The target was a type 1 pili tip component from Pseudomonadota. Its binding site combined helices with a stretch of strands and loops rich in acidic side chains. All structures were predicted, and each effect came from comparing computed interfaces rather than from measurement.

Target sequence: MTTIKRLLKELEEHSAGDMTAREFAVRLPVKDAARLAALAEMYPRKSEAQLVTELLSAALDELEASFPYLQGPRVVAEDEFGDPIYEDLGPSRRFVDLTRKYSALLSGDATEEGAPQESTG

Starting minibinder, 91 residues: SDEVEYAIYELERRPDGRYVLDIEIKDGRVLPVRFIITEEEMRAYLRNPLMFLNFLHSAFLAQFGLGDAEAMRIRRALREIVEEVVERLGQ

Predicted starting complex, target first:
């Protein structure tokens, strides 16, 4: 039964790999810091750091869910029913593309010591 | 097989007038998306279901990086979701 020890190790390593190695230092408005401290006291199984992580994730999810759709004038495709699919001029695509870019940089998808060279053009 | 399933987990109007639409589409993998739609936007979508469909479709395309075939399967499910939402809210 090799699986349980290996699984536990993978979960531990994946959890560590899901978090950036870089810490972000912030100074909070008093009102926000007070609410964070209150939550930590109300929910003692979570540290302030864990609460910040979870709250920030929830806030970013809410922000992304709220991005407007701005239908552009140009048809970029048609579906199987002949209905037009328009260009989206809203912020969602750019946000996701930039998130993907920075996710790669922060997770170390370039890993080891990749040369910092842009190859093709 | 190729069957696409979906669920509408939430379709509610908040006290501030905004709508929450929480949906999940399963097409080999689980694709959850939550939408927060202003009252003004929802009125426009109920009057123009194709725009509503394109709104939802664009969000899925952006968030999941869908291939062409997957995108079209997802769009089929979204048509049914739009029809159901319009029916519920378009009184």
């Amino acid at each position: 039964m090799t699986t349980i020890k290996r699984l536990l190790k993978e979960l531990e390593e994946h959890s560590a790999g899901d978090m950036t190695a870089r810490e972000f230092a912030v100074r909070l408005p008093v009102k926000d810091a007070a609410r964070l401290a209150a939550l930590a006291e109300m929910y003692p199984r979570k540290s302030e750091a864990q609460l910040v992580t979870e709250l920030l994730s929830a806030a970013l999810d809410e922000l992304e869910a709220s991005f407007p759709y701005l239908q552009g004038p140009r048809v970029v495709a048609e579906d199987e029913f002949g209905d037009p699919i328009y260009e989206d001029l809203g912020p969602s695509r750019r946000f996701v593309d930039l998130t993907r870019k920075y996710s790669a940089l922060l997770s170390g998808d370039a890993t080891e010591e990749g040369a910092p060279q842009e190859s093709t053009g | 097989s190729d069957e696409v399933e979906y669920a509408i987990y939430e379709l509610e109007r908040r006290p501030d007038g905004r709508y929450v639409l929480d949906i999940e589409i399963k097409d080999g993998r689980v694709l959850p998306v939550r939408f927060i739609i202003t009252e003004e936007e929802m009125r426009a979508y109920l009057r123009n279901p194709l725009m509503f469909l394109n709104f939802l479709h664009s969000a899925f395309l952006a968030q999941f990086g869908l291939g062409d075939a997957e995108a079209m399967r997802i769009r089929r499910a979204l048509r049914e979701i739009v029809e159901e939402v319009v029916e519920r809210l378009g009184q």

In the starting model, binder R14 formed a salt bridge with target E62, while binder I36 in strand 3 shared a backbone hydrogen bond with target A65. The binder's helix 2 lay against target Y69, P84 and D88, and its helix 3 arginines paired with target D79, E80 and D83.

Each step was made on the baseline, meaning the best design so far. Below, residues belong to the binder unless labelled as the target's.

## Step 1: R34K/H57Y/M72R

Put simply, R34K/H57Y/M72R was predicted to make the binder stick far less tightly. R34 had grazed target A65, H57 had grazed target I85, and M72 in helix 3 had rested against target D79. Arginine beside an aspartate sounds attractive, but the variant could not be placed reliably, so there was no evidence of a new salt bridge.

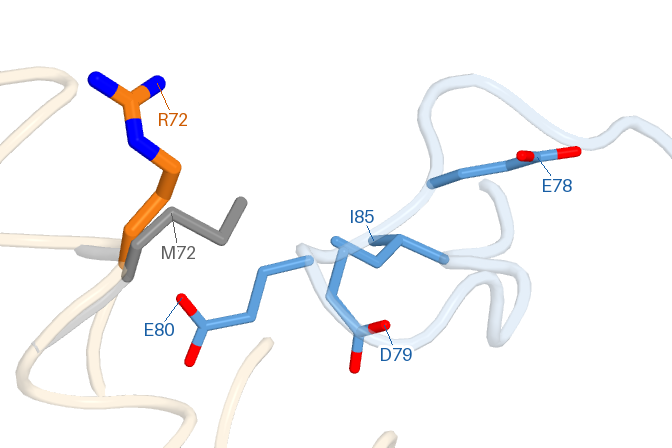
M72R overlaid on the baseline pose, with the old side chain gray, the new one orange, and target E78, D79, E80 and I85 blue. The close-ups each come from a single predicted structure, whose polar contacts are dashed; the description keeps to bonds found in a majority of the models.

## Step 2: H57F/M72R

With H57F/M72R, the modelled complex seemed far more loosely bound, and its arrangement was uncertain. As in step 1, a larger ring near target I85 came with an arginine near target D79, so neither could be blamed alone.

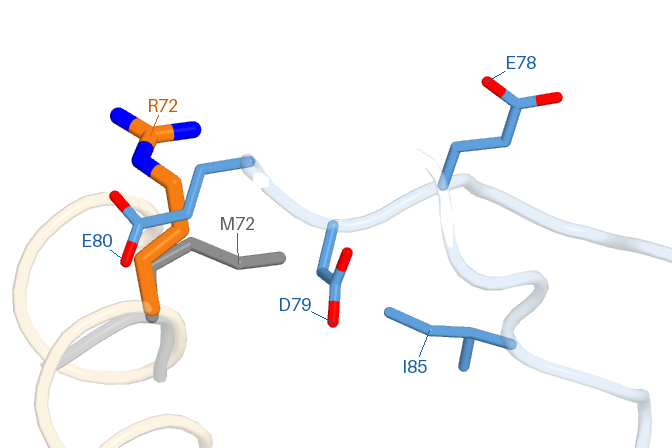
M72R overlaid on the baseline pose near target E78, D79 and E80.

## Step 3: N54D/F55R/A62K

N54D/F55R/A62K was worth a look, because it severely impaired predicted binding. In helix 2, N54 had hydrogen-bonded to the backbone of target P84, F55 had leaned on target Y69, and A62 had skimmed target R93, V96 and R100. No dependable pose emerged, perhaps because this face tolerated the added charges poorly.

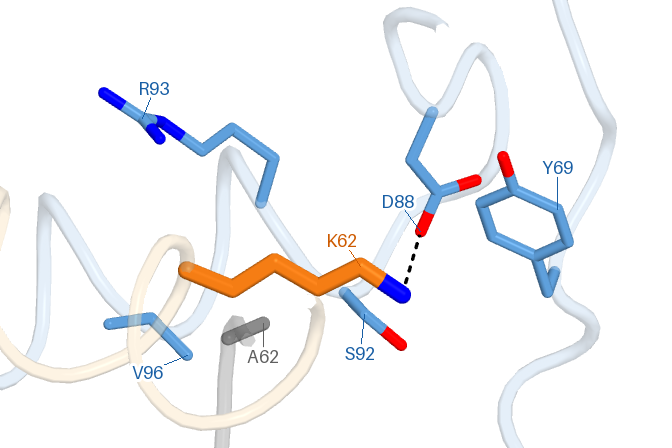
A62K with target Y69, D88, S92, R93 and V96.

## Step 4: A62D/R76I

A62D/R76I made the binder stick far less tightly in the prediction. Aspartate might have suited nearby target R93 and R100, but isoleucine could not keep R76's salt bridge to target E80. The model was too uncertain to show new contacts.

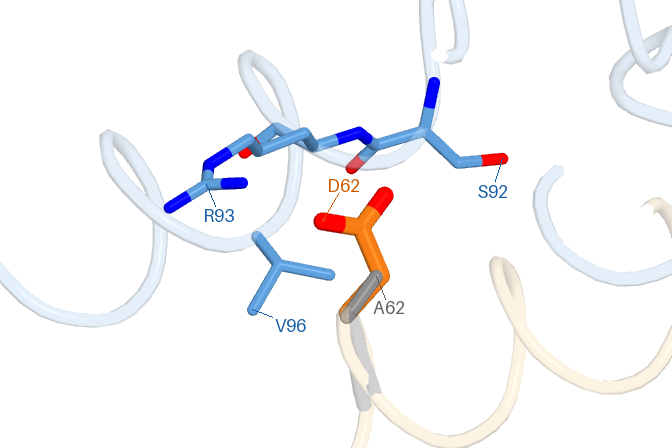
A62D overlaid on the baseline pose near target S92, R93 and V96.

## Step 5: F35N/R75I

With F35N/R75I, the predicted complex seemed much looser, with no settled pose. F35 had only brushed target A65, whereas R75 had lain against target I85 and paired with target D79. Losing that charge was a plausible cause, though F35N could also have disturbed strand 3.

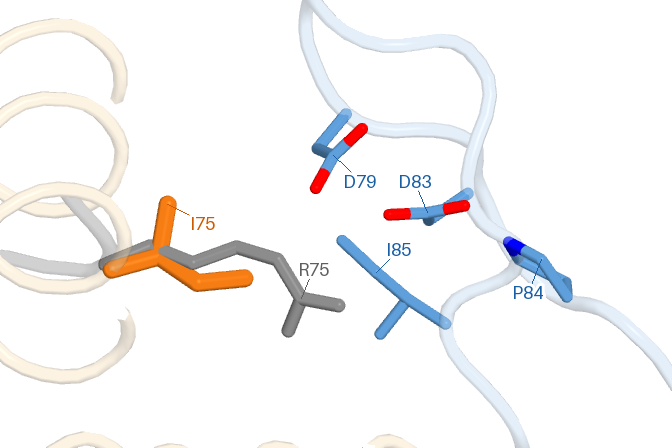
R75I overlaid on the baseline pose near target D79, D83 and I85.

## Step 6: R14K/A62G

R14K/A62G impaired predicted binding, and the binder shifted. Lysine kept the charge of R14 in strand 1 but lost its salt bridge to target E62, possibly for lack of reach. Position 62 left target R93, V96 and R100, with glycine only grazing target Y69.

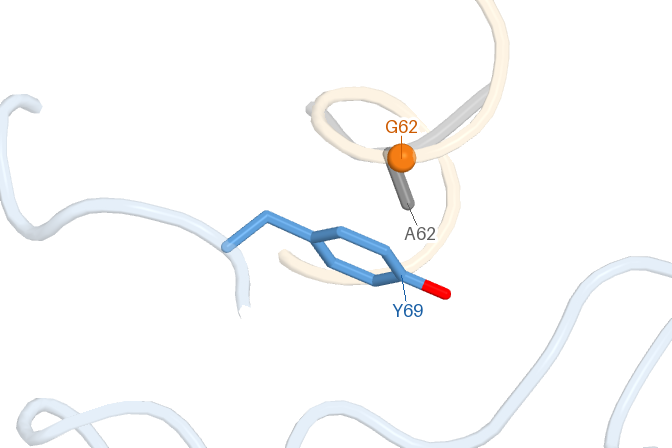
A62G near target Y69, with the old binder overlaid on the new pose.

## Step 7: F55I/S58N/R79W

In short, F55I/S58N/R79W was predicted to weaken the binder's grip greatly. F55 and S58 had sat against target Y69, S58 had hydrogen-bonded to target D88, and R79 had bridged target D79 and D83 beside target F81. Tryptophan cannot replace that charge pairing, which may explain why no credible pose remained.

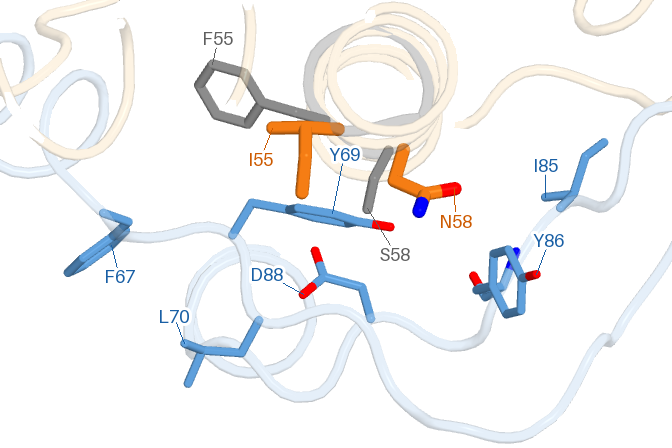
S58N and F55I overlaid on the baseline pose near target Y69 and D88.

## Step 8: R14M/M51T/N54H

With R14M/M51T/N54H, the computed complex seemed far more loosely bound. The substitutions removed the charge facing target E62, shortened a side chain touching target Y69, and replaced the amide bonded to target P84. The binder's placement became too uncertain to separate these effects.

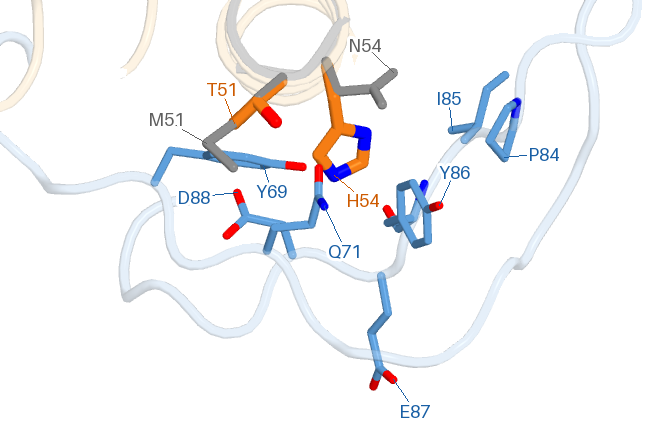
N54H and M51T overlaid on the baseline pose near target Y69, Q71 and P84.

## Step 9: I36V/M72K/R79K

I36V/M72K/R79K deserved a look, because it sharply impaired modelled binding despite two conservative swaps. I36 had nestled against target E62, A65 and S66, while M72 and R79 had met target D79. Valine offers less surface and lysine lacks arginine's forked tip, but without a trustworthy pose these explanations remained guesses.

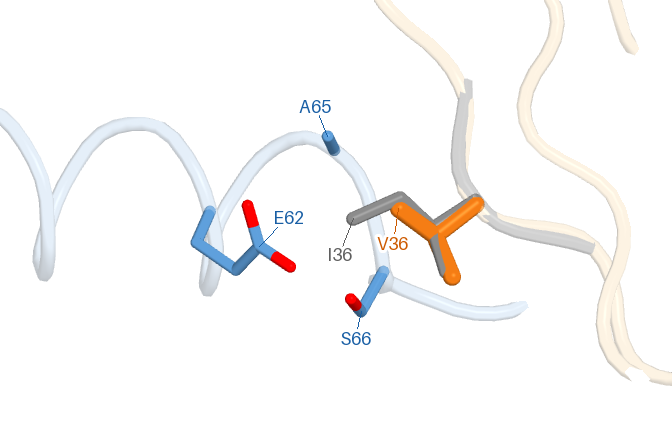
I36V overlaid on the baseline pose near target E62, A65 and S66.

## Step 10: R14K/Y45M/A62P

Put simply, R14K/Y45M/A62P left the binder predicted to stick far less tightly, with no clear placement. R14 had paired with target E62, and Y45 in helix 1 had just reached target Y69. Proline lacks a backbone NH and may have distorted helix 2 near target V96.

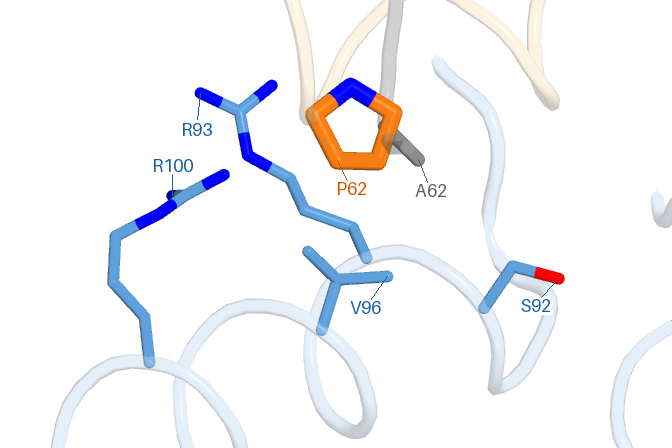
A62P overlaid on the baseline pose near target R93, V96 and R100.

## Step 11: I36L/N54F/R79H

With I36L/N54F/R79H, the predicted complex seemed much more weakly held. Leucine changed the shape facing target A65, phenylalanine could not supply N54's hydrogen bond to target P84, and mostly neutral histidine was probably a poor partner for target D79 and D83. New contacts could not be assigned reliably.

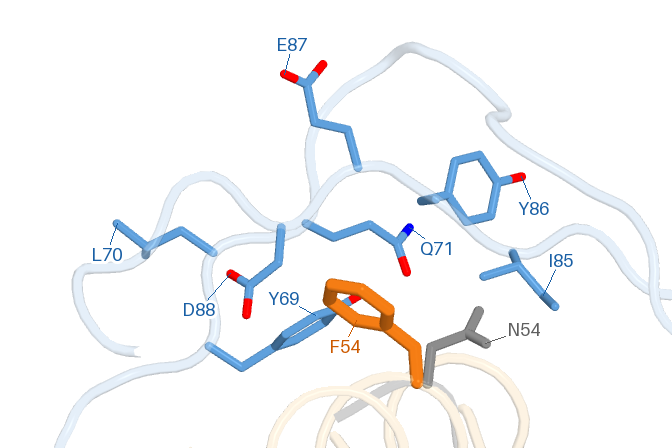
N54F overlaid on the baseline pose near target Y69, Q71 and Y86.

## Step 12: S58K/A62V

S58K/A62V improved predicted binding and replaced the starting design as the baseline. Position 58 left target Y69 and D88, with lysine hydrogen-bonding to target S92 and the backbone of target F67. V62 settled against target E64 and V96, plausibly filling space that alanine had left open.

The binder also shifted. D22 and R34 gained salt bridges to target R6 and E62, respectively, while R14 lost its bridge and I36 lost its hold on target A65.

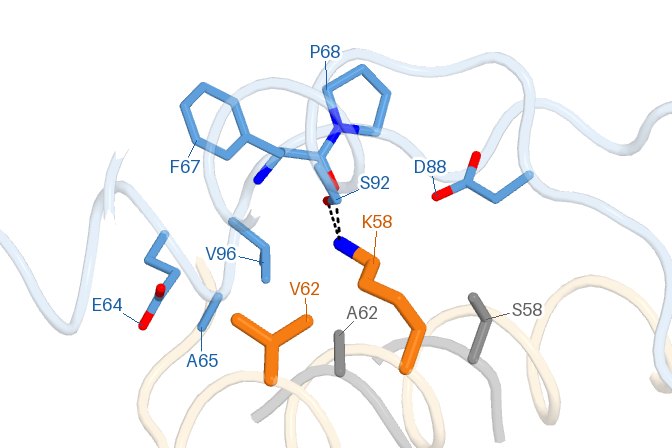
S58K and A62V with target E64, F67, D88, S92 and V96.

## Step 13: R34N/Q63Y/R79M

R34N/Q63Y/R79M made the modelled binder stick far less tightly than the new baseline. R34 had paired with target E62, Q63 had bonded to the backbone of target D61, and R79 had paired with target D79 and D83. No convincing pose survived, plausibly because those acidic residues lost their arginine partners.

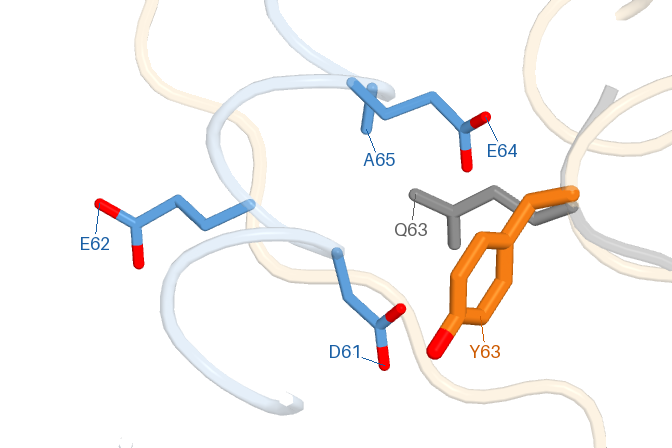
Q63Y overlaid on the baseline pose near target D61, E62, E64 and A65.

## Step 14: F35R/K58S/A59S

With F35R/K58S/A59S, the predicted complex seemed more tightly bound, and this became the baseline. Where F35 had rested on target A65, R35 hydrogen-bonded to the backbone of target A65 and F67, a role suited to arginine's long reach. The restored S58 traded target F67 and S92 for target Y69 and D88, while S59 gave up alanine's contact with target A65.

The pose shifted again: R14 regained target E62 as R34 lost it, and I36 recovered its backbone bond to target A65. No single substitution could take the credit.

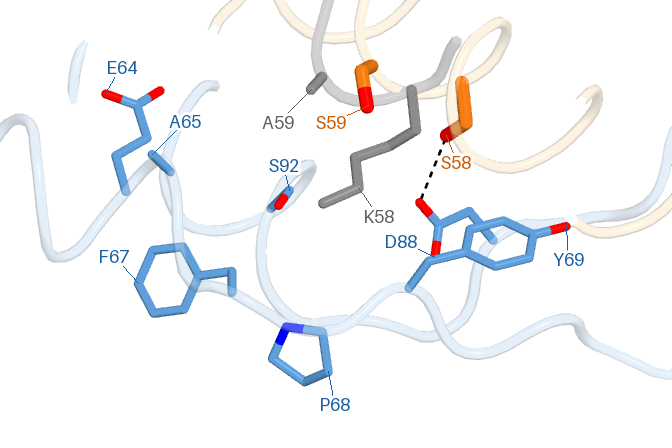
K58S and A59S with target A65, F67, Y69, D88 and S92.

## Step 15: L50F/N54H

L50F/N54H was worth a look, because it impaired computed binding. L50 in helix 2 had fitted against target D83 and P84, but F50 only grazed the former. H54 touched target Y69 and Y86 instead of bonding to the backbone of target P84, and H57 lost its packing against target I85. The new contacts apparently did not repay those losses.

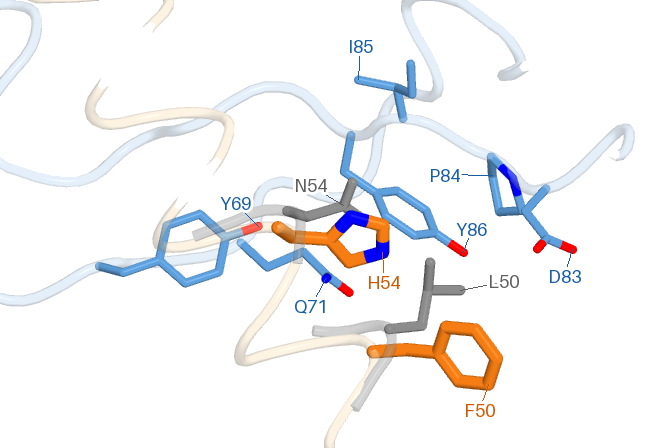
N54H and L50F with target Y69, D83, P84 and Y86.

## Step 16: R35M/H57Q/M72F

Put simply, R35M/H57Q/M72F was predicted to make the binder stick far less tightly. Methionine could not make R35's hydrogen bonds and merely brushed target A65. Q57 scarcely reached target I85, where histidine had packed, while F72 kept methionine's contact with target D79. The losses at 35 and 57 seemed the likelier causes.

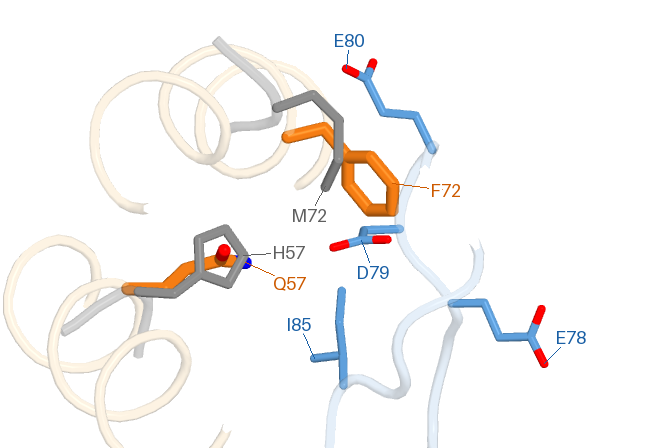
M72F and H57Q with target E78, D79, E80 and I85.

## Step 17: V30D/F55T/S58V

With V30D/F55T/S58V, the modelled complex seemed far looser. T55 and V58 still touched target Y69, but valine lacked serine's hydrogen bond to target D88. H57 slipped off target I85, although N54 gained contact with target Y69. Position 30 had no lasting target contact before or after, so any harm there was probably indirect, through strand 3.

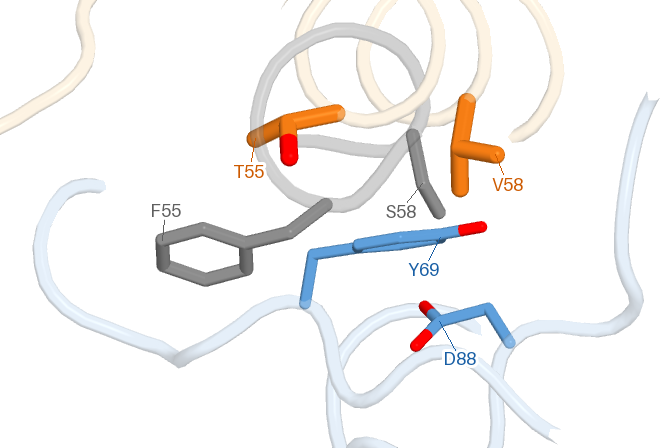
S58V and F55T with target Y69 and D88.

## Step 18: M51L/H57Y/S58N

M51L/H57Y/S58N left predicted binding about the same, so the baseline stayed. L51 kept target Y69 and added target Q71, Y57 still lay on target I85, and N58 preserved the hydrogen bond to target D88. Extra contacts from N54 to target Y69 and Q71, and from R76 to target E80, brought no clear benefit. H57Y and S58N had accompanied large losses earlier, yet were tolerated in this setting.

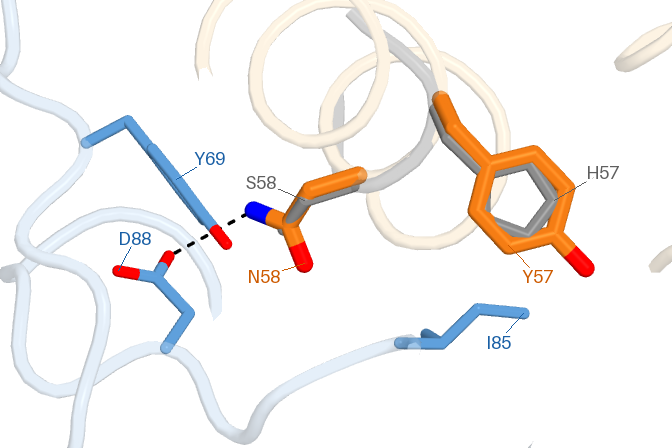
S58N and H57Y with target Y69, I85 and D88.

## The final design and what the target wants

The best design came from step 14 and was predicted to bind far better than the start. It carried F35R/A59S/A62V, with position 58 back at serine.

Final sequence: SDEVEYAIYELERRPDGRYVLDIEIKDGRVLPVRRIITEEEMRAYLRNPLMFLNFLHSSFLVQFGLGDAEAMRIRRALREIVEEVVERLGQ

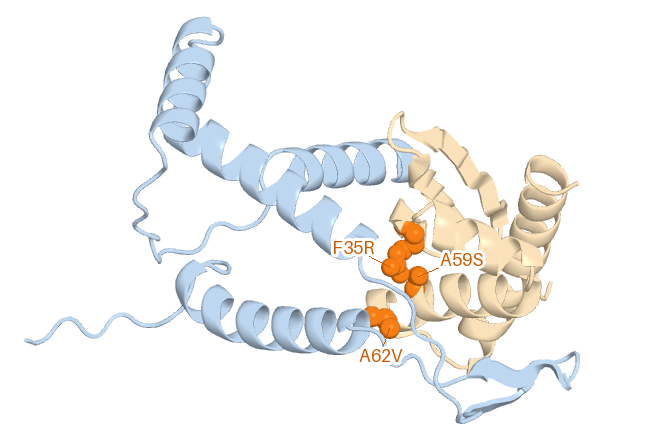
The final complex, with the target pale blue, the binder pale orange, and side chains differing from the start as orange spheres.

The predictions favored arginines facing the target's acidic patches: R14 and R18 at target E62, and R75, R76 and R79 around target D79, E80 and D83. They also favored engaging the exposed backbone at target A65 and F67, using a long hydrogen-bond donor at 35 alongside the backbone bond and packing of I36.

Along helix 2, the favored pattern mixed hydrophobic packing with compact polar groups. L50 met target P84, M51 and F55 met target Y69, a ring at 57 met target I85, and V62 met target S92, R93 and V96. Asparagine at 54 bonded to the backbone of target P84, and serine or asparagine at 58 bonded to target D88.

The predictions disfavored variants that replaced interface arginines, even with lysine, altered I36, N54, F55 or M72, or put glycine, proline or a charge at 62. Because every step changed several residues together, these were inferred preferences, and none was isolated by a single substitution.